# Side-chain edits in a minibinder against a Bacteroidota phosphoesterase

The site on this Bacteroidota phosphoesterase is built from loops and strands that mix aromatic and aliphatic side chains with polar and charged groups. A binder has to cover the greasy parts without leaving polar groups cut off from water and short of a hydrogen-bond partner. Here that problem falls to a helical minibinder of 93 residues.

Target sequence: MKKIGILSDTHGFIDEKIVNFFSECNEIWHAGDIGDTSIFNKFNNKIIRAVNGNIDGTIIKLKFPEFVFFECENHKILIIHIAIQFGKYNKYTEKLIQKYSPSILVCGHSHILKVYYDKKNNFLFINPGATGKQGFHVVRTALRMNIDKDKISDLEIIELPKH

Starting binder: MNFSGSAIKNSKLMKKMKELAKEFKPIVKAALEAVKEIGTDLTLEDLKKEFKKYGVTDKDLEKFKKKAVKKFGPDPDMSAVEAVYRIVDMLEQ

Modelled complex:
Amino acid sequence: MKKIGILSDTHGFIDEKIVNFFSECNEIWHAGDIGDTSIFNKFNNKIIRAVNGNIDGTIIKLKFPEFVFFECENHKILIIHIAIQFGKYNKYTEKLIQKYSPSILVCGHSHILKVYYDKKNNFLFINPGATGKQGFHVVRTALRMNIDKDKISDLEIIELPKH
Amino acid sequence: MNFSGSAIKNSKLMKKMKELAKEFKPIVKAALEAVKEIGTDLTLEDLKKEFKKYGVTDKDLEKFKKKAVKKFGPDPDMSAVEAVYRIVDMLEQ
């Protein structure tokens, strides 16, 4: 069993409430717009899986790829920052979905918390919303869940005020 | 595990976005026409061209950005054209 913390769009900000929410997590998945790698300092004992986003500078883009694909238990995970544009998967994401056949897709960018099962593509879609203070979201969010072989359980969302 | 197509959405955010769009109809309409014509490949340069075509000025765009910042808080790295892009993208989900 793996305990997973999922966040995005930190824009260089993280606080103790998020660190505590992820305290029991084995892995941290970050869907991009990191802002500053120092946001990972409190997670040094955990596996970090992260991608760069559109606001990330050259140093972060050298350290983190545009997408990651990996296995976690019996699930195949695709993380990409910009997956949806104007309500549709963009062409780049469609190619990755076809190539890798993920069972879980994680993205950010929109700052809109959204979790649903995509029946057409057969994966769980996750956007954890924005965890940082910058952007057009009205609350800050992140989520955690457990993966045990095929089973996804204990999906929990934290909502925090922007200020 | 399967979520049977159910979604978690923030209706308060969508209400604020719709209010902003209603206040700035000419800007949002121009951007939505660009979305209709170009789709997911729409760029900030495409939006700039559409704004010129419809007579949307830099002053109009700055008014939009100031109102968006007042409703949602600041984003120091975002241009006025980018603010319209983001709001229209969020409205389309």

All structures and outcomes below are computed predictions, plausible but untested by measurement. Each variant is made from the baseline, meaning the best design so far, and compared with it. Target residues are always labelled as such, and all others belong to the binder.

## 1. K16->A

K16->A is predicted to leave the binder about as potent as the baseline. In helix 1, K16 rests against target V138, whereas alanine finds no lasting partner. Elsewhere, Q93 gains a contact with target S110. The lysine's contact appears dispensable, but removing it brings no advantage, so K16 stays.

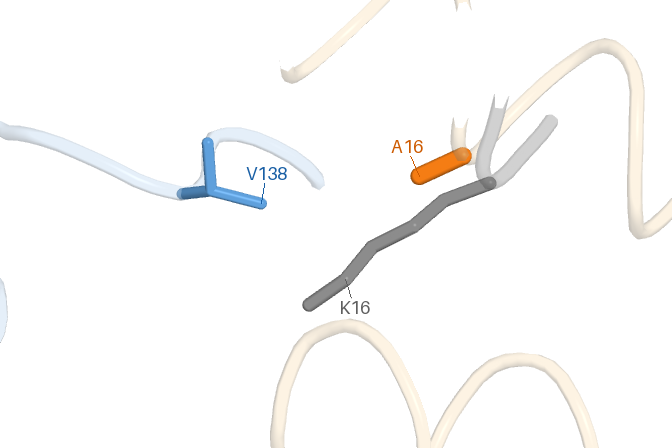
K16->A beside target V138, with the old side chain in gray, the new one in orange and the target's residues in blue. Throughout, dashed lines are the polar contacts of just the one model drawn; the text goes by what most predictions agree on, which may be fewer bonds.

## 2. N10->D

For the N10->D variant, predicted affinity stays level. This loop asparagine only grazes target V138 and V139, and aspartate does the same while also brushing target L113. Such light contact probably gives the new negative charge little to act on. The baseline is unchanged.

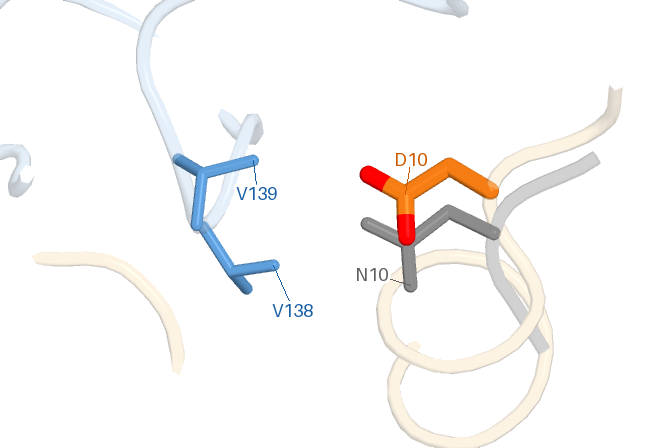
N10->D with target V138 and V139.

## 3. M17->L

With M17->L, the binder is expected to bind far more avidly. Contacts at this helix 1 position do not explain the gain, since methionine skims target F136 and leucine has no steady partner on the target. Farther away, Q93 settles against target S110 and forms a backbone hydrogen bond to target K114. The less flexible leucine may improve the binder's own packing. This variant becomes the baseline.

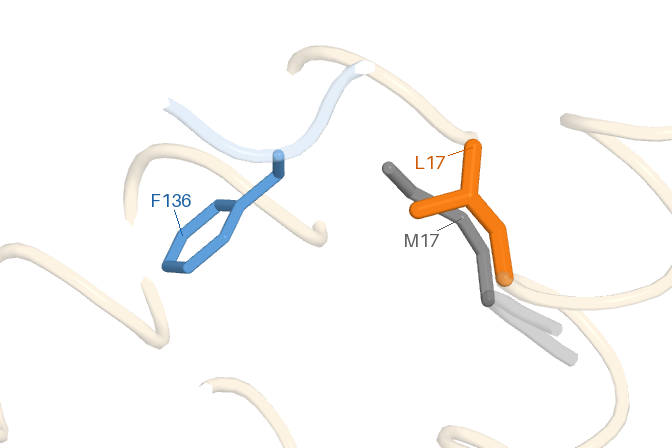
M17->L near target F136.

## 4. G73->N

The modelled interaction of the G73->N variant keeps the strength of the baseline. The loop glycine has no persistent contact, while asparagine makes a backbone hydrogen bond to target K162 and a hydrogen bond to target H163. Neighbouring P74 now meets target G135 and F136, but A68 and A83 both leave that phenylalanine. Gains and losses may cancel, and G73 is retained.

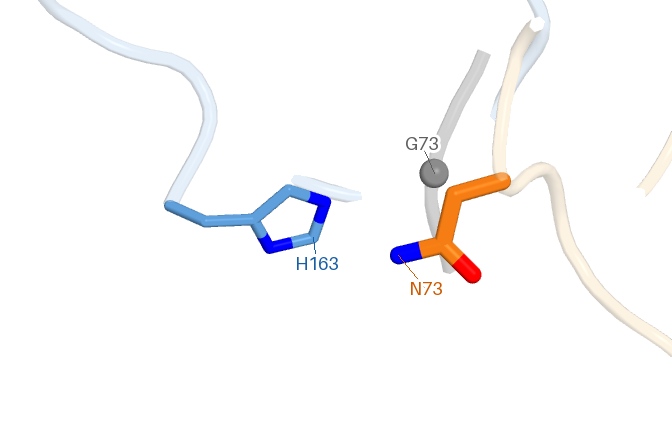
G73->N with target H163.

## 5. L42->Y

When the binder is modified by L42->Y, its predicted affinity falls sharply. From its loop, L42 presses against target F86. Tyrosine makes only glancing contact with target Q85 and F86, and the salt bridge from D41 to target K91 disappears. The larger, hydroxyl-bearing ring seems not to fit where leucine does, and the edit is dropped.

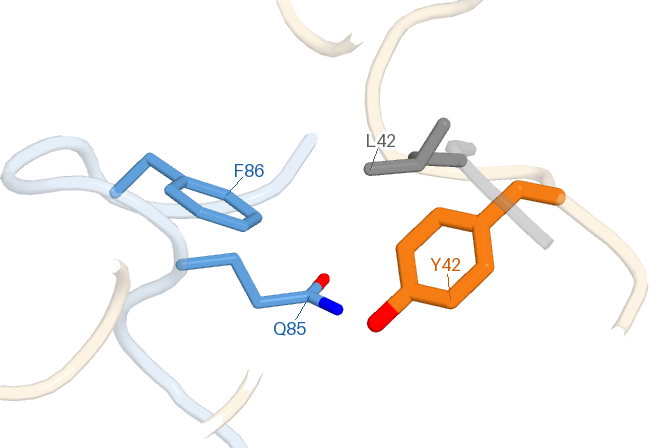
L42->Y near target Q85 and F86, with the old binder laid onto the new pose.

## 6. D89->H

Modelling D89->H suggests much poorer binding. In helix 5, D89 lies against target F86 and hydrogen-bonds to its backbone. Histidine bonds to the backbone of target I84 instead, and touches target Q85, F86 and S110. The broader contact apparently cannot replace a compact carboxylate, which is well suited to accepting a hydrogen bond from a backbone NH. D89 stays.

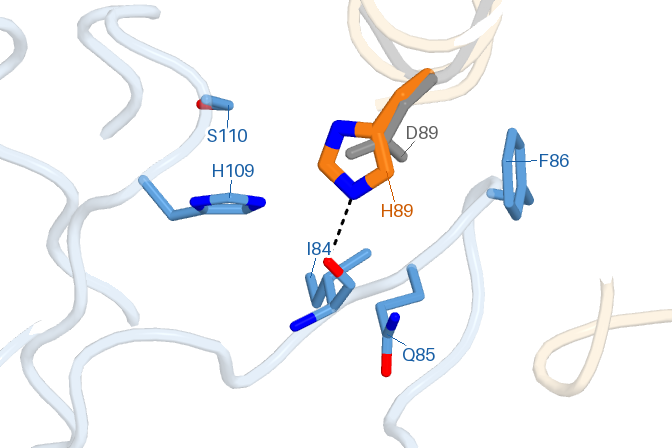
D89->H among target I84, Q85, F86, H109 and S110.

## 7. M90->V

M90->V is predicted to render the binder far less potent. From helix 5, methionine reaches both target I112 and F136, but valine reaches only the former. A68 and A83 also lose target F136, and F72 loses target V138, though L13 gains target H137. Valine branches close to the backbone and is a poor helix former, so it may disturb how this helix sits. The edit is not kept.

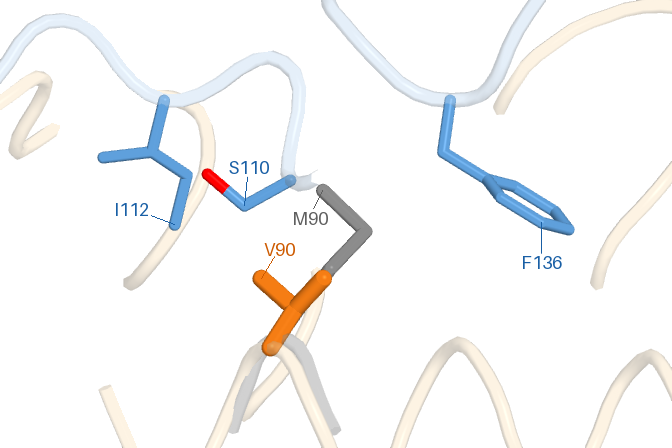
M90->V with target S110, I112 and F136.

## 8. I87->F

For the I87->F variant, computed affinity falls. Either side chain at this helix 5 position contacts target F136, but with phenylalanine, A83 loses that ring and F3 loses target L155. The extra bulk may shift the binder enough to outweigh any benefit of pairing aromatic rings. The baseline keeps I87.

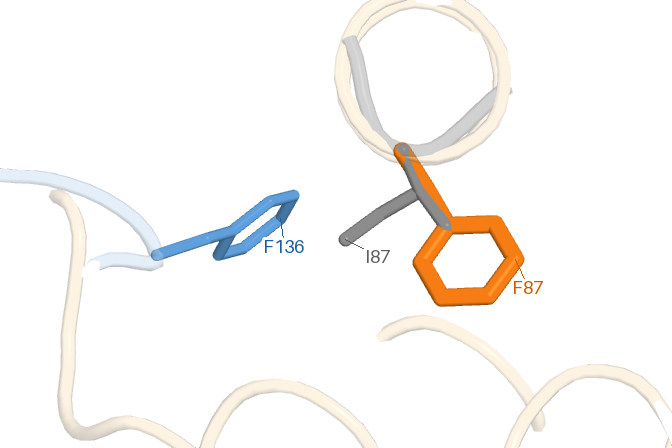
I87->F beside target F136.

## 9. D89->L

With D89->L, the binder is expected to bind far less avidly. The variant cannot be placed reliably on the target, so its contacts are uncertain. Leucine resembles aspartate in shape, but its side chain cannot hydrogen-bond to the backbone of target F86. Together with the histidine result, this suggests that this particular bond matters. D89 is again retained.

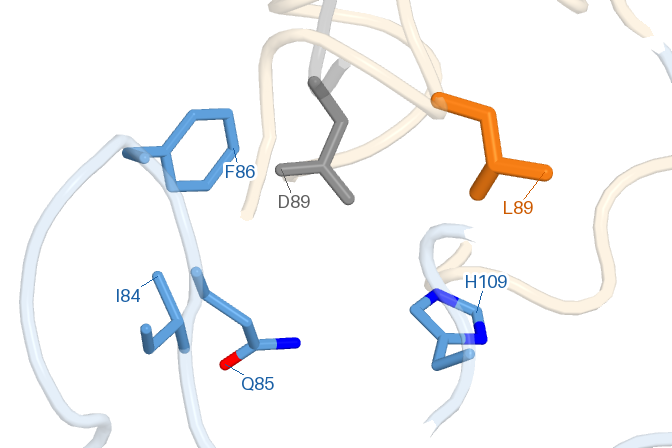
D89->L with target I84, Q85, F86 and H109.

## 10. L13->F

The modelled interaction of the L13->F variant loses strength against the baseline. In helix 1, leucine contacts target V138, and phenylalanine extends this to target I112, F136 and H137. I8 gains a backbone-to-backbone hydrogen bond with target V115, while K9 comes up against the like-charged target K114. The contacts do not clearly explain the loss, although the ring may crowd the target's loops. The edit is set aside.

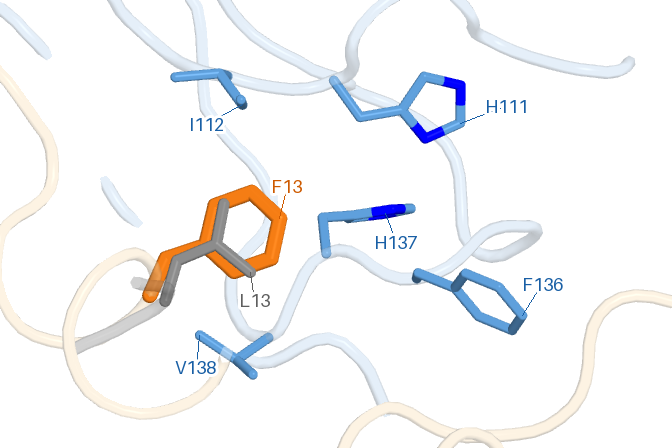
L13->F among target H111, I112, F136, H137 and V138.

## 11. L13->N

When the binder is modified by L13->N, its predicted affinity rises. In place of leucine's nonpolar contact with target V138, asparagine hydrogen-bonds to the backbone of target V138 and V139 and nestles against target H137 and V139. Meanwhile, A68 leaves target F136, and Y85 loses its hydrogen bond to target Q85.

The I8 backbone bond and the approach of K9 to target K114 appear here just as they do with phenylalanine, so they are unlikely to account for the difference. A small amide that satisfies the target loop's backbone is the likelier cause. The baseline is now M17->L + L13->N.

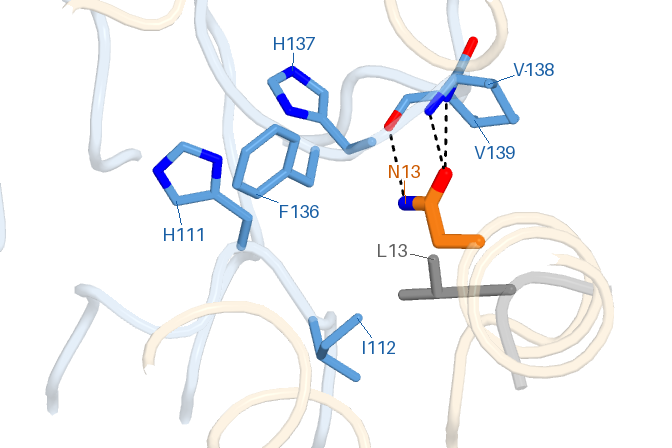
L13->N among target H111, I112, F136, H137, V138 and V139.

## 12. M90->A

Modelling M90->A suggests better binding. In this baseline, methionine contacts target S110, I112 and F136, whereas alanine scarcely reaches the first two. N10 gains target V139, and T40 moves from target Q85 to target F86. A83 loosens from target F136, and R86 loses a hydrogen bond to target H109.

Lost bulk alone cannot explain both this result and that of valine. Alanine, like methionine, favors a helix and has no branch near the backbone, and its small size may let the binder settle differently. However, valine is modelled on an earlier baseline, so the comparison is indirect. M90->A is carried forward.

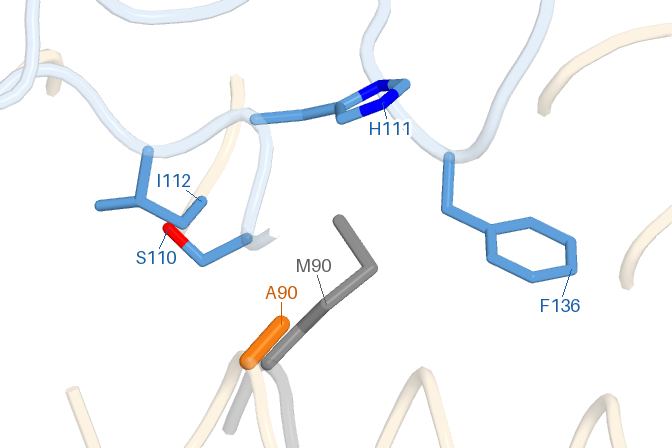
M90->A with target S110, H111, I112 and F136.

## 13. I87->L

I87->L is predicted to make the binder less potent. Isoleucine sits against target F136, while its isomer only brushes the ring. T40 swings from target F86 back to target Q85, and new contacts from I8 to target I157 and from L17 to target F136 evidently do not compensate. Since phenylalanine also fares worse, shape seems to count here beyond hydrophobicity. I87 stays.

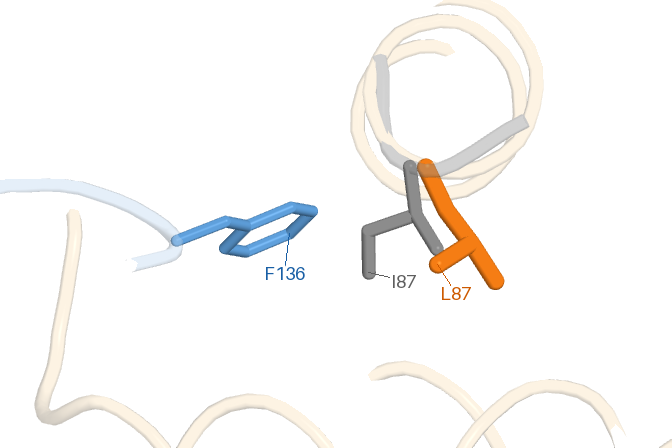
I87->L beside target F136.

## 14. N2->D

For the N2->D variant, expected affinity holds steady. Neither residue makes lasting contact with the target from this N-terminal loop, so the added charge probably faces solvent. A83 regains target F136 and N10 loses its backbone pairing with target L113, with no clear net effect. The baseline is unchanged.

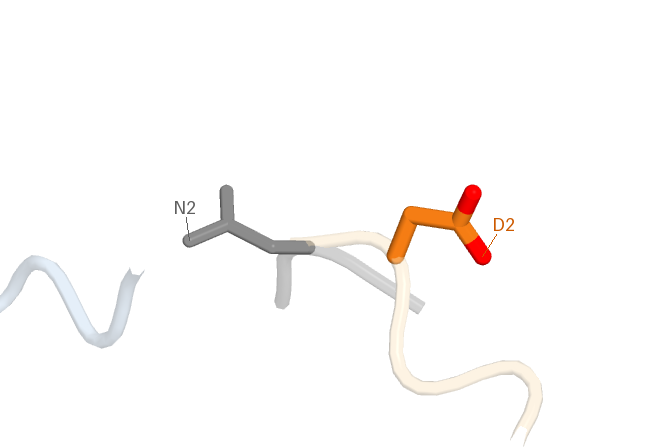
N2->D with the old binder laid onto the new pose and no target residue near enough to draw.

## 15. A83->G

With A83->G, the binder is predicted to bind less avidly. Both residues only skim target F136, so direct contact explains little. Elsewhere, N13 no longer rests on target V139 and T40 trades target F86 for target Q85, while Y85 regains its hydrogen bond to target Q85 and I8 meets target I157. Glycine's flexibility may weaken helix 5, which presents much of the interface. A83 is retained.

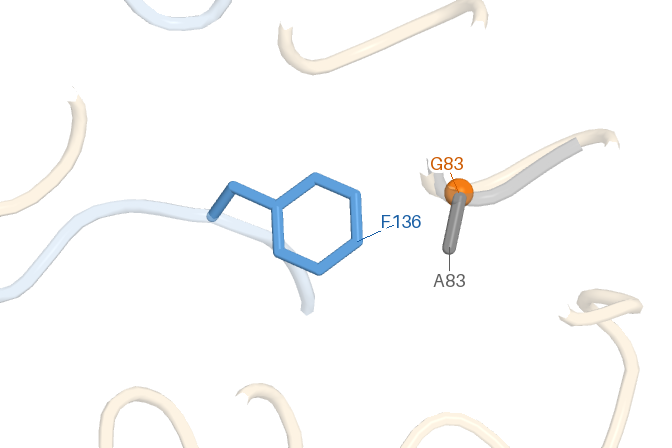
A83->G near target F136.

## The best design

The best design is variant 12, which carries L13->N + M17->L + M90->A. It is predicted to bind far better than the start, and its interface is modelled with confidence.

Final binder: MNFSGSAIKNSKNMKKLKELAKEFKPIVKAALEAVKEIGTDLTLEDLKKEFKKYGVTDKDLEKFKKKAVKKFGPDPDMSAVEAVYRIVDALEQ

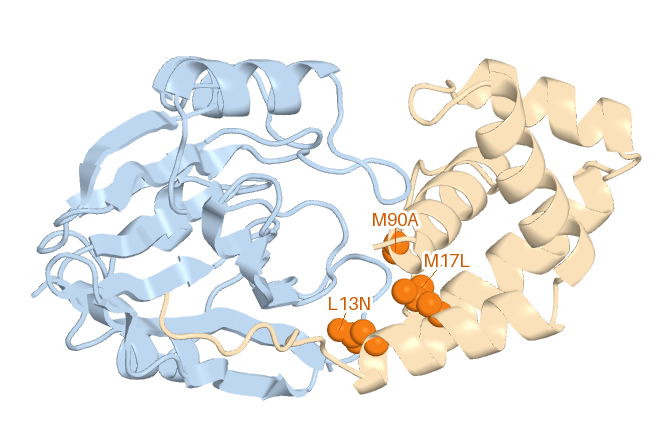
The whole final complex, with the target in pale blue, the binder in pale orange and the side chains that differ from the start as orange spheres.

## What this target wants from a binder

The predictions favor a close fit around two target rings. Target F86 is surrounded by V35, T40, L42, Y85, V88, D89 and E92, and target F136 by F72, M78, R86 and I87. Leucine suits position 42 and isoleucine suits position 87.

They also favor short polar side chains that hydrogen-bond to the target's loop backbones: aspartate at 89 for target F86, and asparagine at 13 for target V138 and V139. Alongside these, I8 and N10 pair their backbones with target V115 and L113. Leucine at 17 and alanine at 83 and 90 are preferred, probably for how they support and seat the helices, while the edits tried at 2, 10, 16 and 73 make little difference.

The predictions argue against the larger aromatic side chains tried at 13, 42 and 87, and against leucine at 87, histidine or leucine at 89, valine at 90 and glycine at 83. At this site, they favor matched shapes and well-placed hydrogen bonds over simply touching more of the target.